Student: The target is deoxyuridine 5'-triphosphate nucleotidohydrolase from a Thermoprotei archaeon: MILSKQEILEMIKSEPPLVKDFIDLEIQLQPAGIDLTLRQVFNIKDKGQLDFTNDERIIPKREKLTFNSQGWVFLPPGEYLVQYNEIIQLPLNIAALGKPRSSLLRMGATVFSAVWDPGYKGRGFGLLVVFNKHGISLKKNSRILQLSFLKLSTKAREGYKGLYLGEGLLQR

The starting minibinder is: MDEADERFLRELRRILPDQDPEMVEGLFMLAGAILEGGFSPQTTLAIMMEIAAAYVGDPDQLARVRRAVEDYIRDYLAR

In silico complex, binder last:
Amino acid sequence: MILSKQEILEMIKSEPPLVKDFIDLEIQLQPAGIDLTLRQVFNIKDKGQLDFTNDERIIPKREKLTFNSQGWVFLPPGEYLVQYNEIIQLPLNIAALGKPRSSLLRMGATVFSAVWDPGYKGRGFGLLVVFNKHGISLKKNSRILQLSFLKLSTKAREGYKGLYLGEGLLQR
Amino acid sequence: MDEADERFLRELRRILPDQDPEMVEGLFMLAGAILEGGFSPQTTLAIMMEIAAAYVGDPDQLARVRRAVEDYIRDYLAR
């Protein structure tokens, strides 16, 4: 069951808040989700490695791209890691799924998102792919992903304990 | 806009009448961008279906989208 706009707003006002560090809820809240905003863009550097247990997992290094003095970054065709401004704090009975805003699709780009597991807390990341051969420009704080929240039929016994727990919370 | 482009957009609109028109146009434009980037038919289809599945819940509609994308890829490559 997907949370409505009103349910999201109520959970933002409760403790712990579902979402922190949003810019403007009137603009960001949608009938069945909330738009997340662009904090940082990175080039992906080096090879990655993935195994079954994650004991041999290697996440590639990343290189931060710089927004210009007017707050824009130009992105040629390619693959980029993006970080969102918003801190998401999922209780044990809620997971989340993200999808690109239609504006990105209309300019020949998309952002891919994994499942956001119950108990996750942090600033999330997405994989931005620019297919447009002319590139696209994104401004800092652009709304790029819509996040929807799904209520679990039963509460998770243990929350997210993966590598990314608490990511983006240090060094505001 | 090519005849194939017009057919594809028209078909997507017919398949997805209850979806946001801007999202449907987004799917159309995304397919063109992927193909212009020189991606294979298989990669283009896989990406398009991954994105479409995020918006389209009805399996019958999704199957029709798949066929429309396959037809568009074929028409595009025949240019």
């Amino acid at each position: 069951m997907i949370l409505s706009k009103q349910e999201i707003l109520e959970m933002i006002k409760s403790e712990p808040p579902l979402v922190k560090d949003f810019i403007d809820l009137e603009i960001q809240l949608q009938p069945a989700g909330i738009d997340l905003t662009l904090r940082q863009v990175f080039n992906i550097k080096d090879k990655g490695q993935l195994d079954f247990t994650n004991d041999e997992r290697i996440i590639p290094k990343r290189e931060k791209l710089t927004f210009n003095s007017q707050g824009w970054v130009f992105l040629p065709p390619g693959e980029y890691l993006v970080q969102y401004n918003e801190i998401i704090q999922l209780p044990l009975n809620i997971a989340a799924l993200g999808k690109p805003r239609s504006s990105l699709l209309r300019m020949g780009a998309t952002v891919f998102s994994a499942v956001w597991d119950p108990g996750y807390k942090g600033r999330g990341f997405g994989l931005l792919v620019v297919f447009n051969k002319h590139g696209i420009s994104l401004k800092k704080n652009s709304r790029i992903l819509q996040l929807s929240f799904l209520k679990l039929s039963t509460k998770a016994r243990e929350g997210y304990k993966g590598l990314y727990l608490g990511e983006g919370l240090l060094q505001r | 806009m090519d005849e194939a482009d017009e057919r594809f957009l028209r078909e997507l609109r017919r398949i997805l009448p209850d979806q946001d028109p801007e999202m449907v146009e987004g799917l159309f434009m995304l397919a063109g961008a992927i193909l212009e980037g020189g991606f294979s038919p298989q990669t283009t289809l896989a990406i398009m279906m991954e994105i479409a599945a995020a918006y389209v819940g009805d399996p019958d509609q999704l199957a029709r989208v798949r066929r429309a994308v396959e037809d568009y890829i074929r028409d595009y490559l025949a240019r």

Tutor: All structures and outcomes here are computed predictions rather than measurements, so real binding may differ.

Student: The first round changes the binder by Glu25Asp + Ile34Gly + Ile51Arg. What happens?

Tutor: In the binder's second helix, Glu25 forms a salt bridge with target Arg106, and Ile34 rests against target Phe131. Ile51, in the third helix, meets the target's Leu105, Thr110 and Phe112. The variant is predicted to bind far worse, with no reliable bound arrangement. A shorter acid, a lost hydrophobic side chain and a charge in a largely nonpolar patch could each contribute. The starting design remains the baseline.

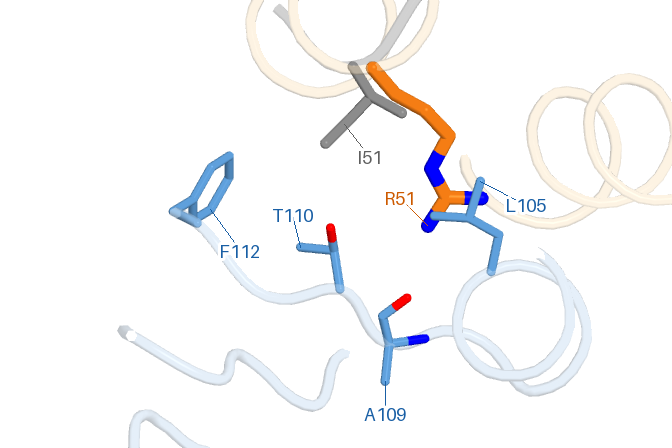
Ile51Arg is overlaid on the earlier pose near target Leu105, Thr110 and Phe112, with the old side chain gray, the new one orange and target residues blue. These views use one predicted model apiece and draw its polar contacts as dashes; only those that persist from model to model count as bonds in the text.

Student: What about Leu30Gly?

Tutor: Leu30, in the second helix, lies against the target's Gly108, Ala109 and Phe131. Computed binding goes down sharply, and the binder's placement becomes uncertain. Glycine has no side chain to cover that surface, and its flexibility may also loosen the helix.

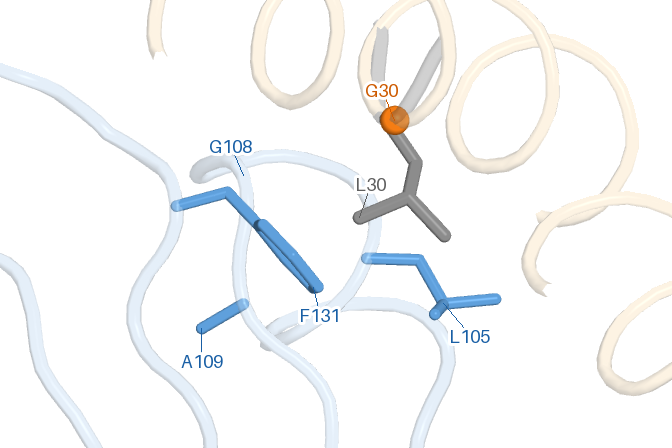
Leu30Gly is superimposed on the earlier pose beside target Gly108, Ala109 and Phe131.

Student: How does Glu22Gln + Glu36Asn + Glu50Arg fare?

Tutor: On the second helix, Glu22 grazes target Ser102 and Arg106, while Glu36 just reaches target Lys133. Glu50, on the third, leans on target Phe112. This is a much poorer predicted binder, with no dependable docking. Every replacement removes a negative charge, which may be unfavorable near the target's lysines and arginine, but this round cannot separate their effects.

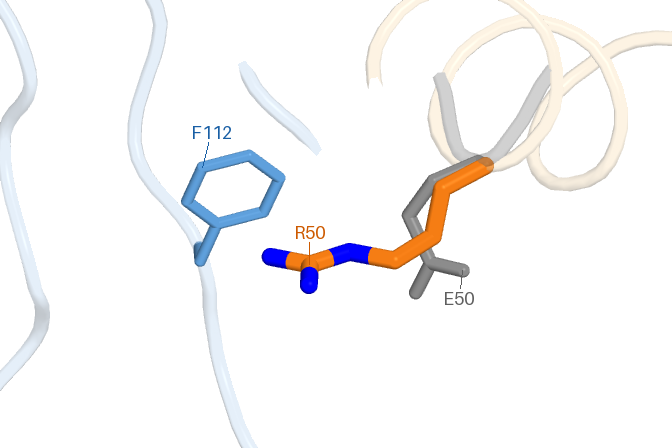
Glu50Arg is laid over the earlier pose next to target Phe112.

Student: What does Tyr55Phe do?

Tutor: Tyr55, in the third helix, contacts target Lys99 and Leu105 and hydrogen bonds to the backbone of target Pro100. Computed binding is about the same, so the baseline keeps tyrosine. Phenylalanine retains the Leu105 contact but loses the Lys99 contact and the hydrogen bond, suggesting that the hydroxyl brings little net benefit.

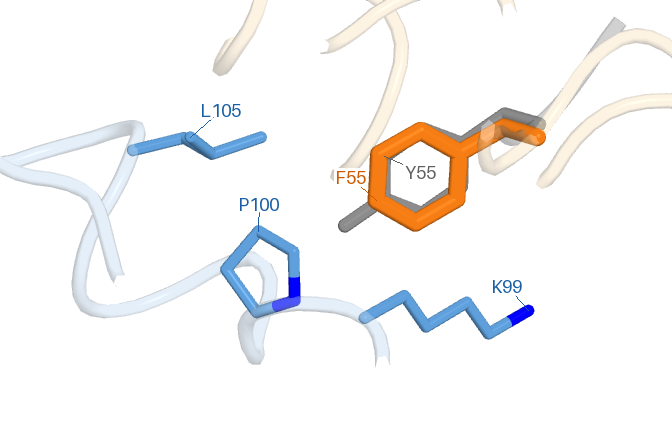
Tyr55Phe is shown with target Lys99, Pro100 and Leu105.

Student: And Glu22Gln by itself?

Tutor: Glu22 sits at the fringe of target Ser102 and Arg106. The variant is predicted to bind about as well as the baseline and is not kept. Glutamine brushes the same residues. The earlier triple's loss therefore probably involves Glu36Asn, Glu50Arg or the combination.

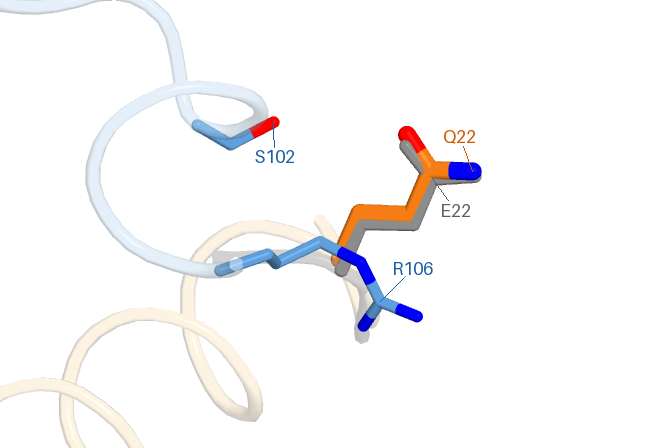
Glu22Gln appears beside target Ser102 and Arg106.

Student: What comes of Ala54Leu?

Tutor: Ala54, in the third helix, hardly reaches target Lys99. The replacement is predicted to boost binding greatly, and it enters the baseline. Leucine settles against Lys99, and elsewhere binder Glu22 gains a salt bridge with target Arg106. Lysine has a long hydrocarbon stem beneath its charged tip, and the larger leucine probably covers surface there that alanine leaves open.

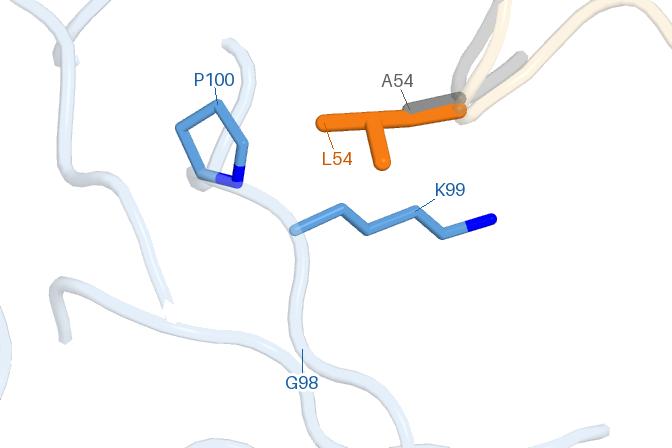
Ala54Leu is shown near target Gly98, Lys99 and Pro100.

Student: How about Ile34Pro?

Tutor: Ile34 touches target Phe131 from the second helix. The variant is expected to be a far weaker binder, and no trustworthy complex emerges. Proline lacks the backbone amide hydrogen that a helix uses for hydrogen bonding, so it may distort this segment as well as remove isoleucine's packing.

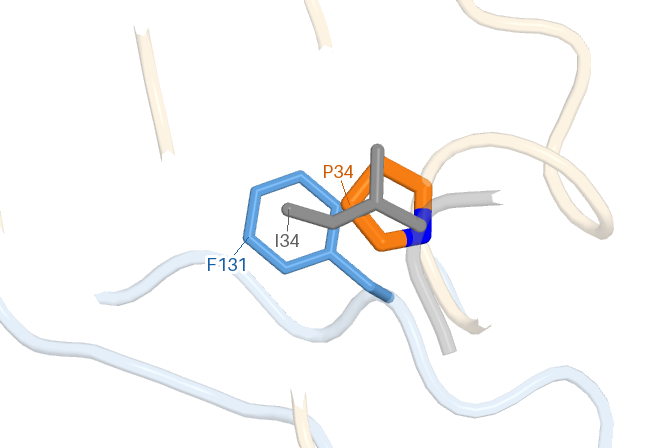
Ile34Pro appears with target Phe131.

Student: What is the effect of Phe39Lys?

Tutor: Phe39, in a binder loop, also lies against target Phe131. Computed binding hardly moves, and the baseline stays. Lysine still contacts Phe131, perhaps through its hydrocarbon stem, so an aromatic ring seems unnecessary here.

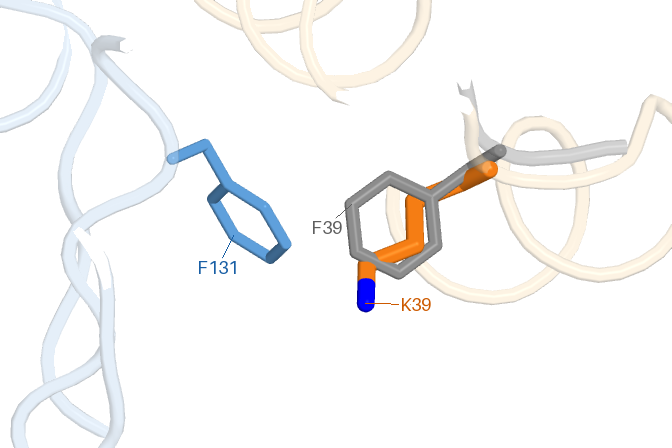
Phe39Lys is drawn beside target Phe131.

Student: What does Tyr55Phe do now that Leu54 is present?

Tutor: Tyr55 still meets target Lys99 and Leu105, with its hydrogen bond to the Pro100 backbone. This time the variant is predicted to bind better, and it becomes the baseline. Phe55 gives up the hydrogen bond but nestles against Lys99, Pro100 and Leu105. Only Leu54 distinguishes this from the earlier attempt, so that neighbor may help seat a fully nonpolar ring.

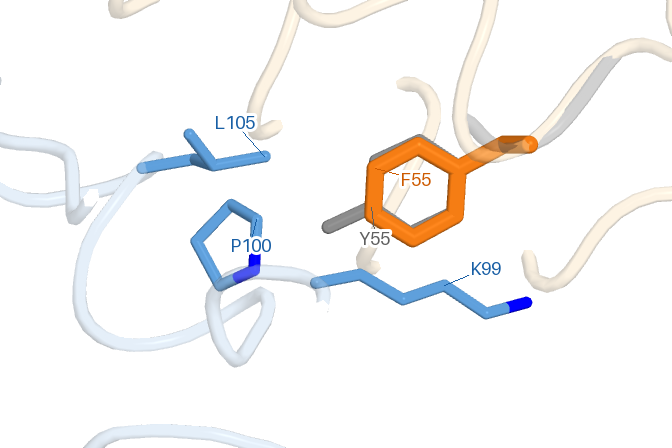
Tyr55Phe is pictured among target Lys99, Pro100 and Leu105.

Student: And Phe39Lys on this baseline?

Tutor: The loop's Phe39 still rests on target Phe131. Predicted binding is again essentially unchanged, and lysine is not adopted. It maintains the Phe131 contact, supporting the idea that this position tolerates quite different chemistry.

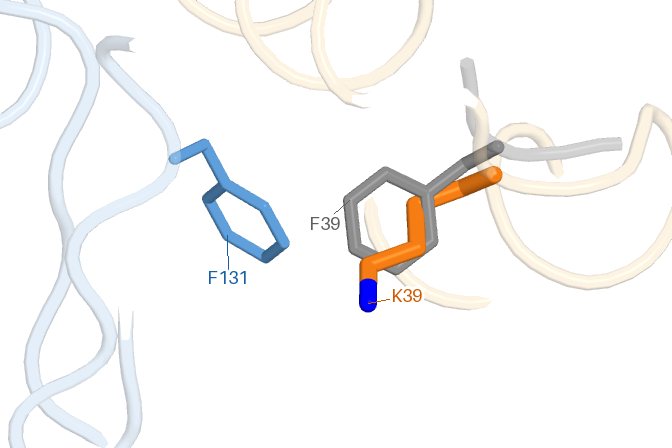
Phe39Lys is shown next to target Phe131.

Student: What happens with Gly26Asp + Met29Phe + Ile34Asn?

Tutor: All lie in the second helix. Gly26 skims target Ser102, Leu105 and Arg106, Met29 lies along Arg106, and Ile34 meets target Phe131. Together the replacements are predicted to diminish binding severely, leaving no credible placement. Aspartate may crowd a close approach, phenylalanine may fit less readily than flexible methionine, and asparagine makes a hydrophobic contact polar. None can be blamed individually.

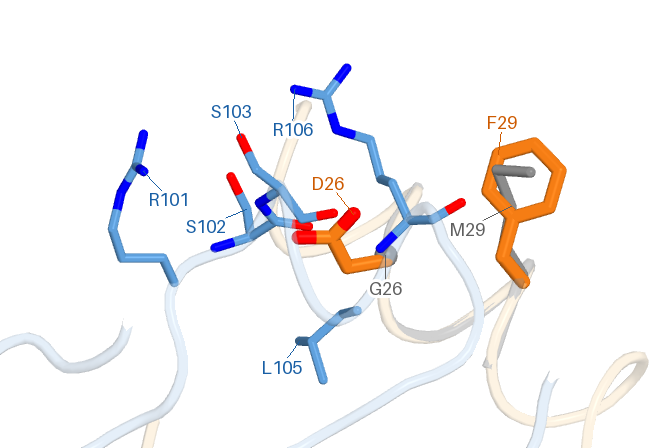
Gly26Asp + Met29Phe is overlaid on the earlier pose near target Ser102, Leu105 and Arg106.

Student: What about Ile34Thr?

Tutor: Ile34's partner is target Phe131, and computed binding goes down steeply with this replacement. Threonine still touches Phe131, but binder Met23 picks up target Ser102 and Leu105, while binder Phe55 loses Leu105. The smaller, more polar side chain may pack less well and let the interface shift. Keeping a contact evidently does not guarantee keeping its value.

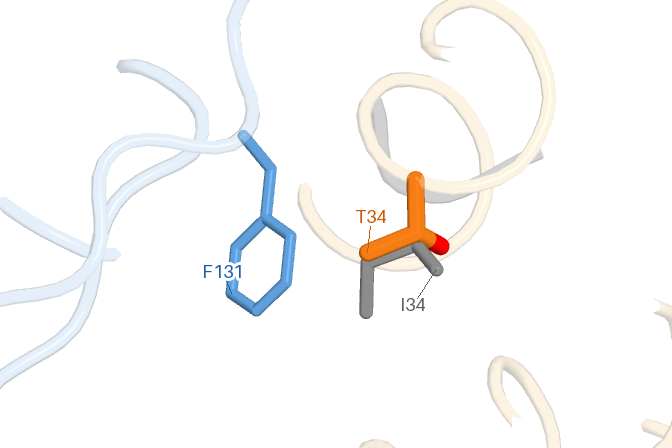
Ile34Thr is drawn with target Phe131.

Student: How does Leu30Lys turn out?

Tutor: Leu30 covers target Gly108, Ala109 and Phe131. The lysine variant is a far poorer predicted binder, without a well-defined position on the target. Burying a charge there is probably costly. Taken with the glycine result, this suggests the site needs both bulk and nonpolar character.

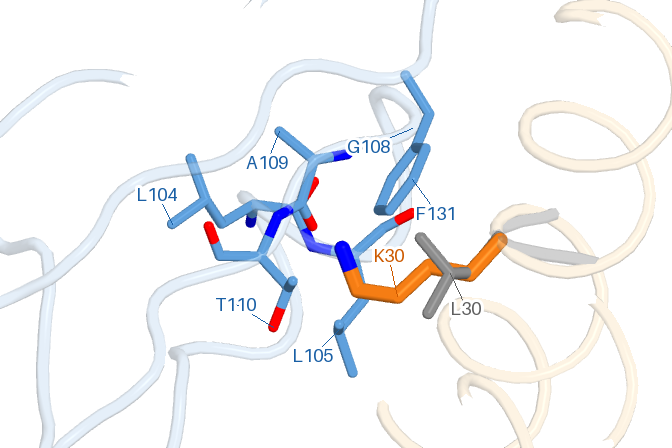
Leu30Lys is superimposed on the earlier pose by target Gly108, Ala109 and Phe131.

Student: What follows from Gly32Arg + Phe39Ser + Ala46Gly?

Tutor: Gly32, in the second helix, and Ala46, in the third, have no consistent contact with the target, while Phe39 touches target Phe131. The combination is expected to be a stronger binder, and all three replacements join the baseline. None of the new residues engages the target steadily, so contacts do not explain the gain. An effect on the binder's own shape is possible, but no single replacement can take the credit.

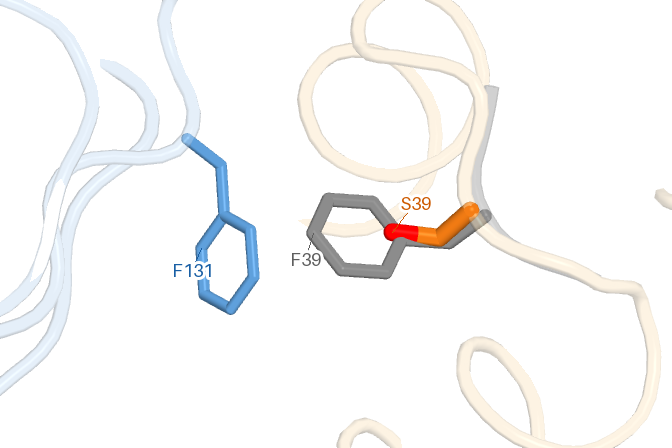
Phe39Ser is pictured with target Phe131.

Student: How about Asp5Glu + Ile47Val + Ile51Val?

Tutor: Asp5, in the first helix, has no regular target partner. In the third, Ile47 meets target Phe131, and Ile51 meets target Leu105, Thr110 and Phe112. Computed binding stays roughly level, so the baseline holds. Val47 keeps Phe131, Val51 keeps Leu105 and Thr110 but loses Phe112, and binder Leu54 gains a backbone hydrogen bond to target Lys99. Small losses and gains may cancel.

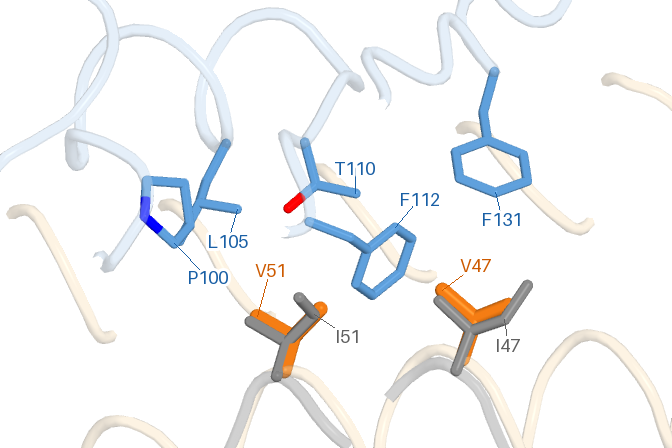
Ile47Val + Ile51Val is shown with target Leu105, Thr110, Phe112 and Phe131.

Student: What does Phe55Tyr do here?

Tutor: Phe55 sits against target Lys99, Pro100 and Leu105. The variant is predicted to bind worse, so phenylalanine stays. Tyrosine keeps Lys99 and Leu105 but trades packing against Pro100 for the backbone hydrogen bond. With Leu54 alongside, that bond may not repay the cost of taking the hydroxyl out of water.

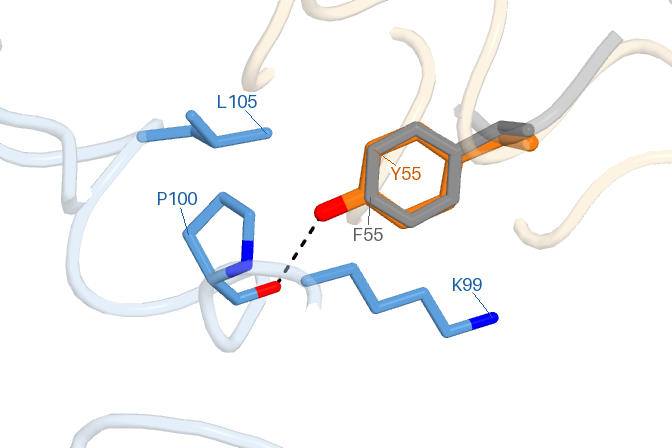
Phe55Tyr appears among target Lys99, Pro100 and Leu105.

Student: And Ile47Val alone?

Tutor: Ile47 leans on target Phe131. The variant is predicted to bind about equally well and is not carried forward. Valine preserves the contact, so isoleucine's extra carbon seems dispensable.

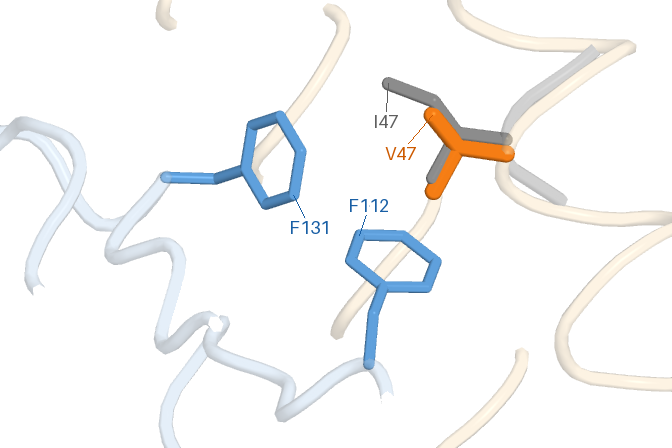
Ile47Val is drawn near target Phe112 and Phe131.

Student: Which design comes out best overall?

Tutor: The one carrying Gly32Arg + Phe39Ser + Ala46Gly + Ala54Leu + Tyr55Phe. It is predicted to bind far better than the start, and its interface is modelled with confidence. Its sequence is: MDEADERFLRELRRILPDQDPEMVEGLFMLARAILEGGSSPQTTLGIMMEIAALFVGDPDQLARVRRAVEDYIRDYLAR

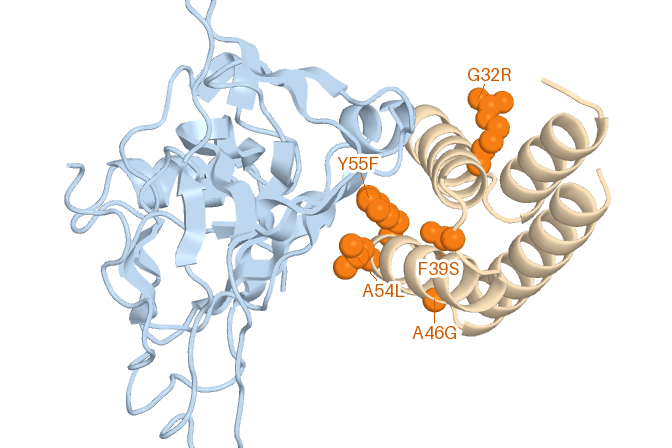
The whole final complex shows the target in pale blue and the binder in pale orange, with side chains that differ from the start as orange spheres.

Student: So what does this target want from a binder?

Tutor: The predictions favor a hydrophobic face built from two helices. On one, binder Leu30, Ala33 and Ile34 gather around target Phe131, with Leu30 also covering Gly108 and Ala109. On the other, binder Ile47 meets Phe131 and Ile51 meets target Leu105, Thr110 and Phe112, and valine appears tolerable at both. The clearest gain comes from leucine at binder position 54, against target Lys99. Once it is present, phenylalanine is favored over tyrosine at 55.

Target Arg106 is met by binder Met29 and by salt bridges from Glu22 and Glu25, although the need for those bridges is never tested in isolation. Binder position 39 needs no aromatic ring.

The predictions argue against glycine or lysine at binder position 30, and against proline or threonine at 34. Arginine at 50 or 51 and aspartate at 26 also deserve caution, though that evidence comes only from combined replacements.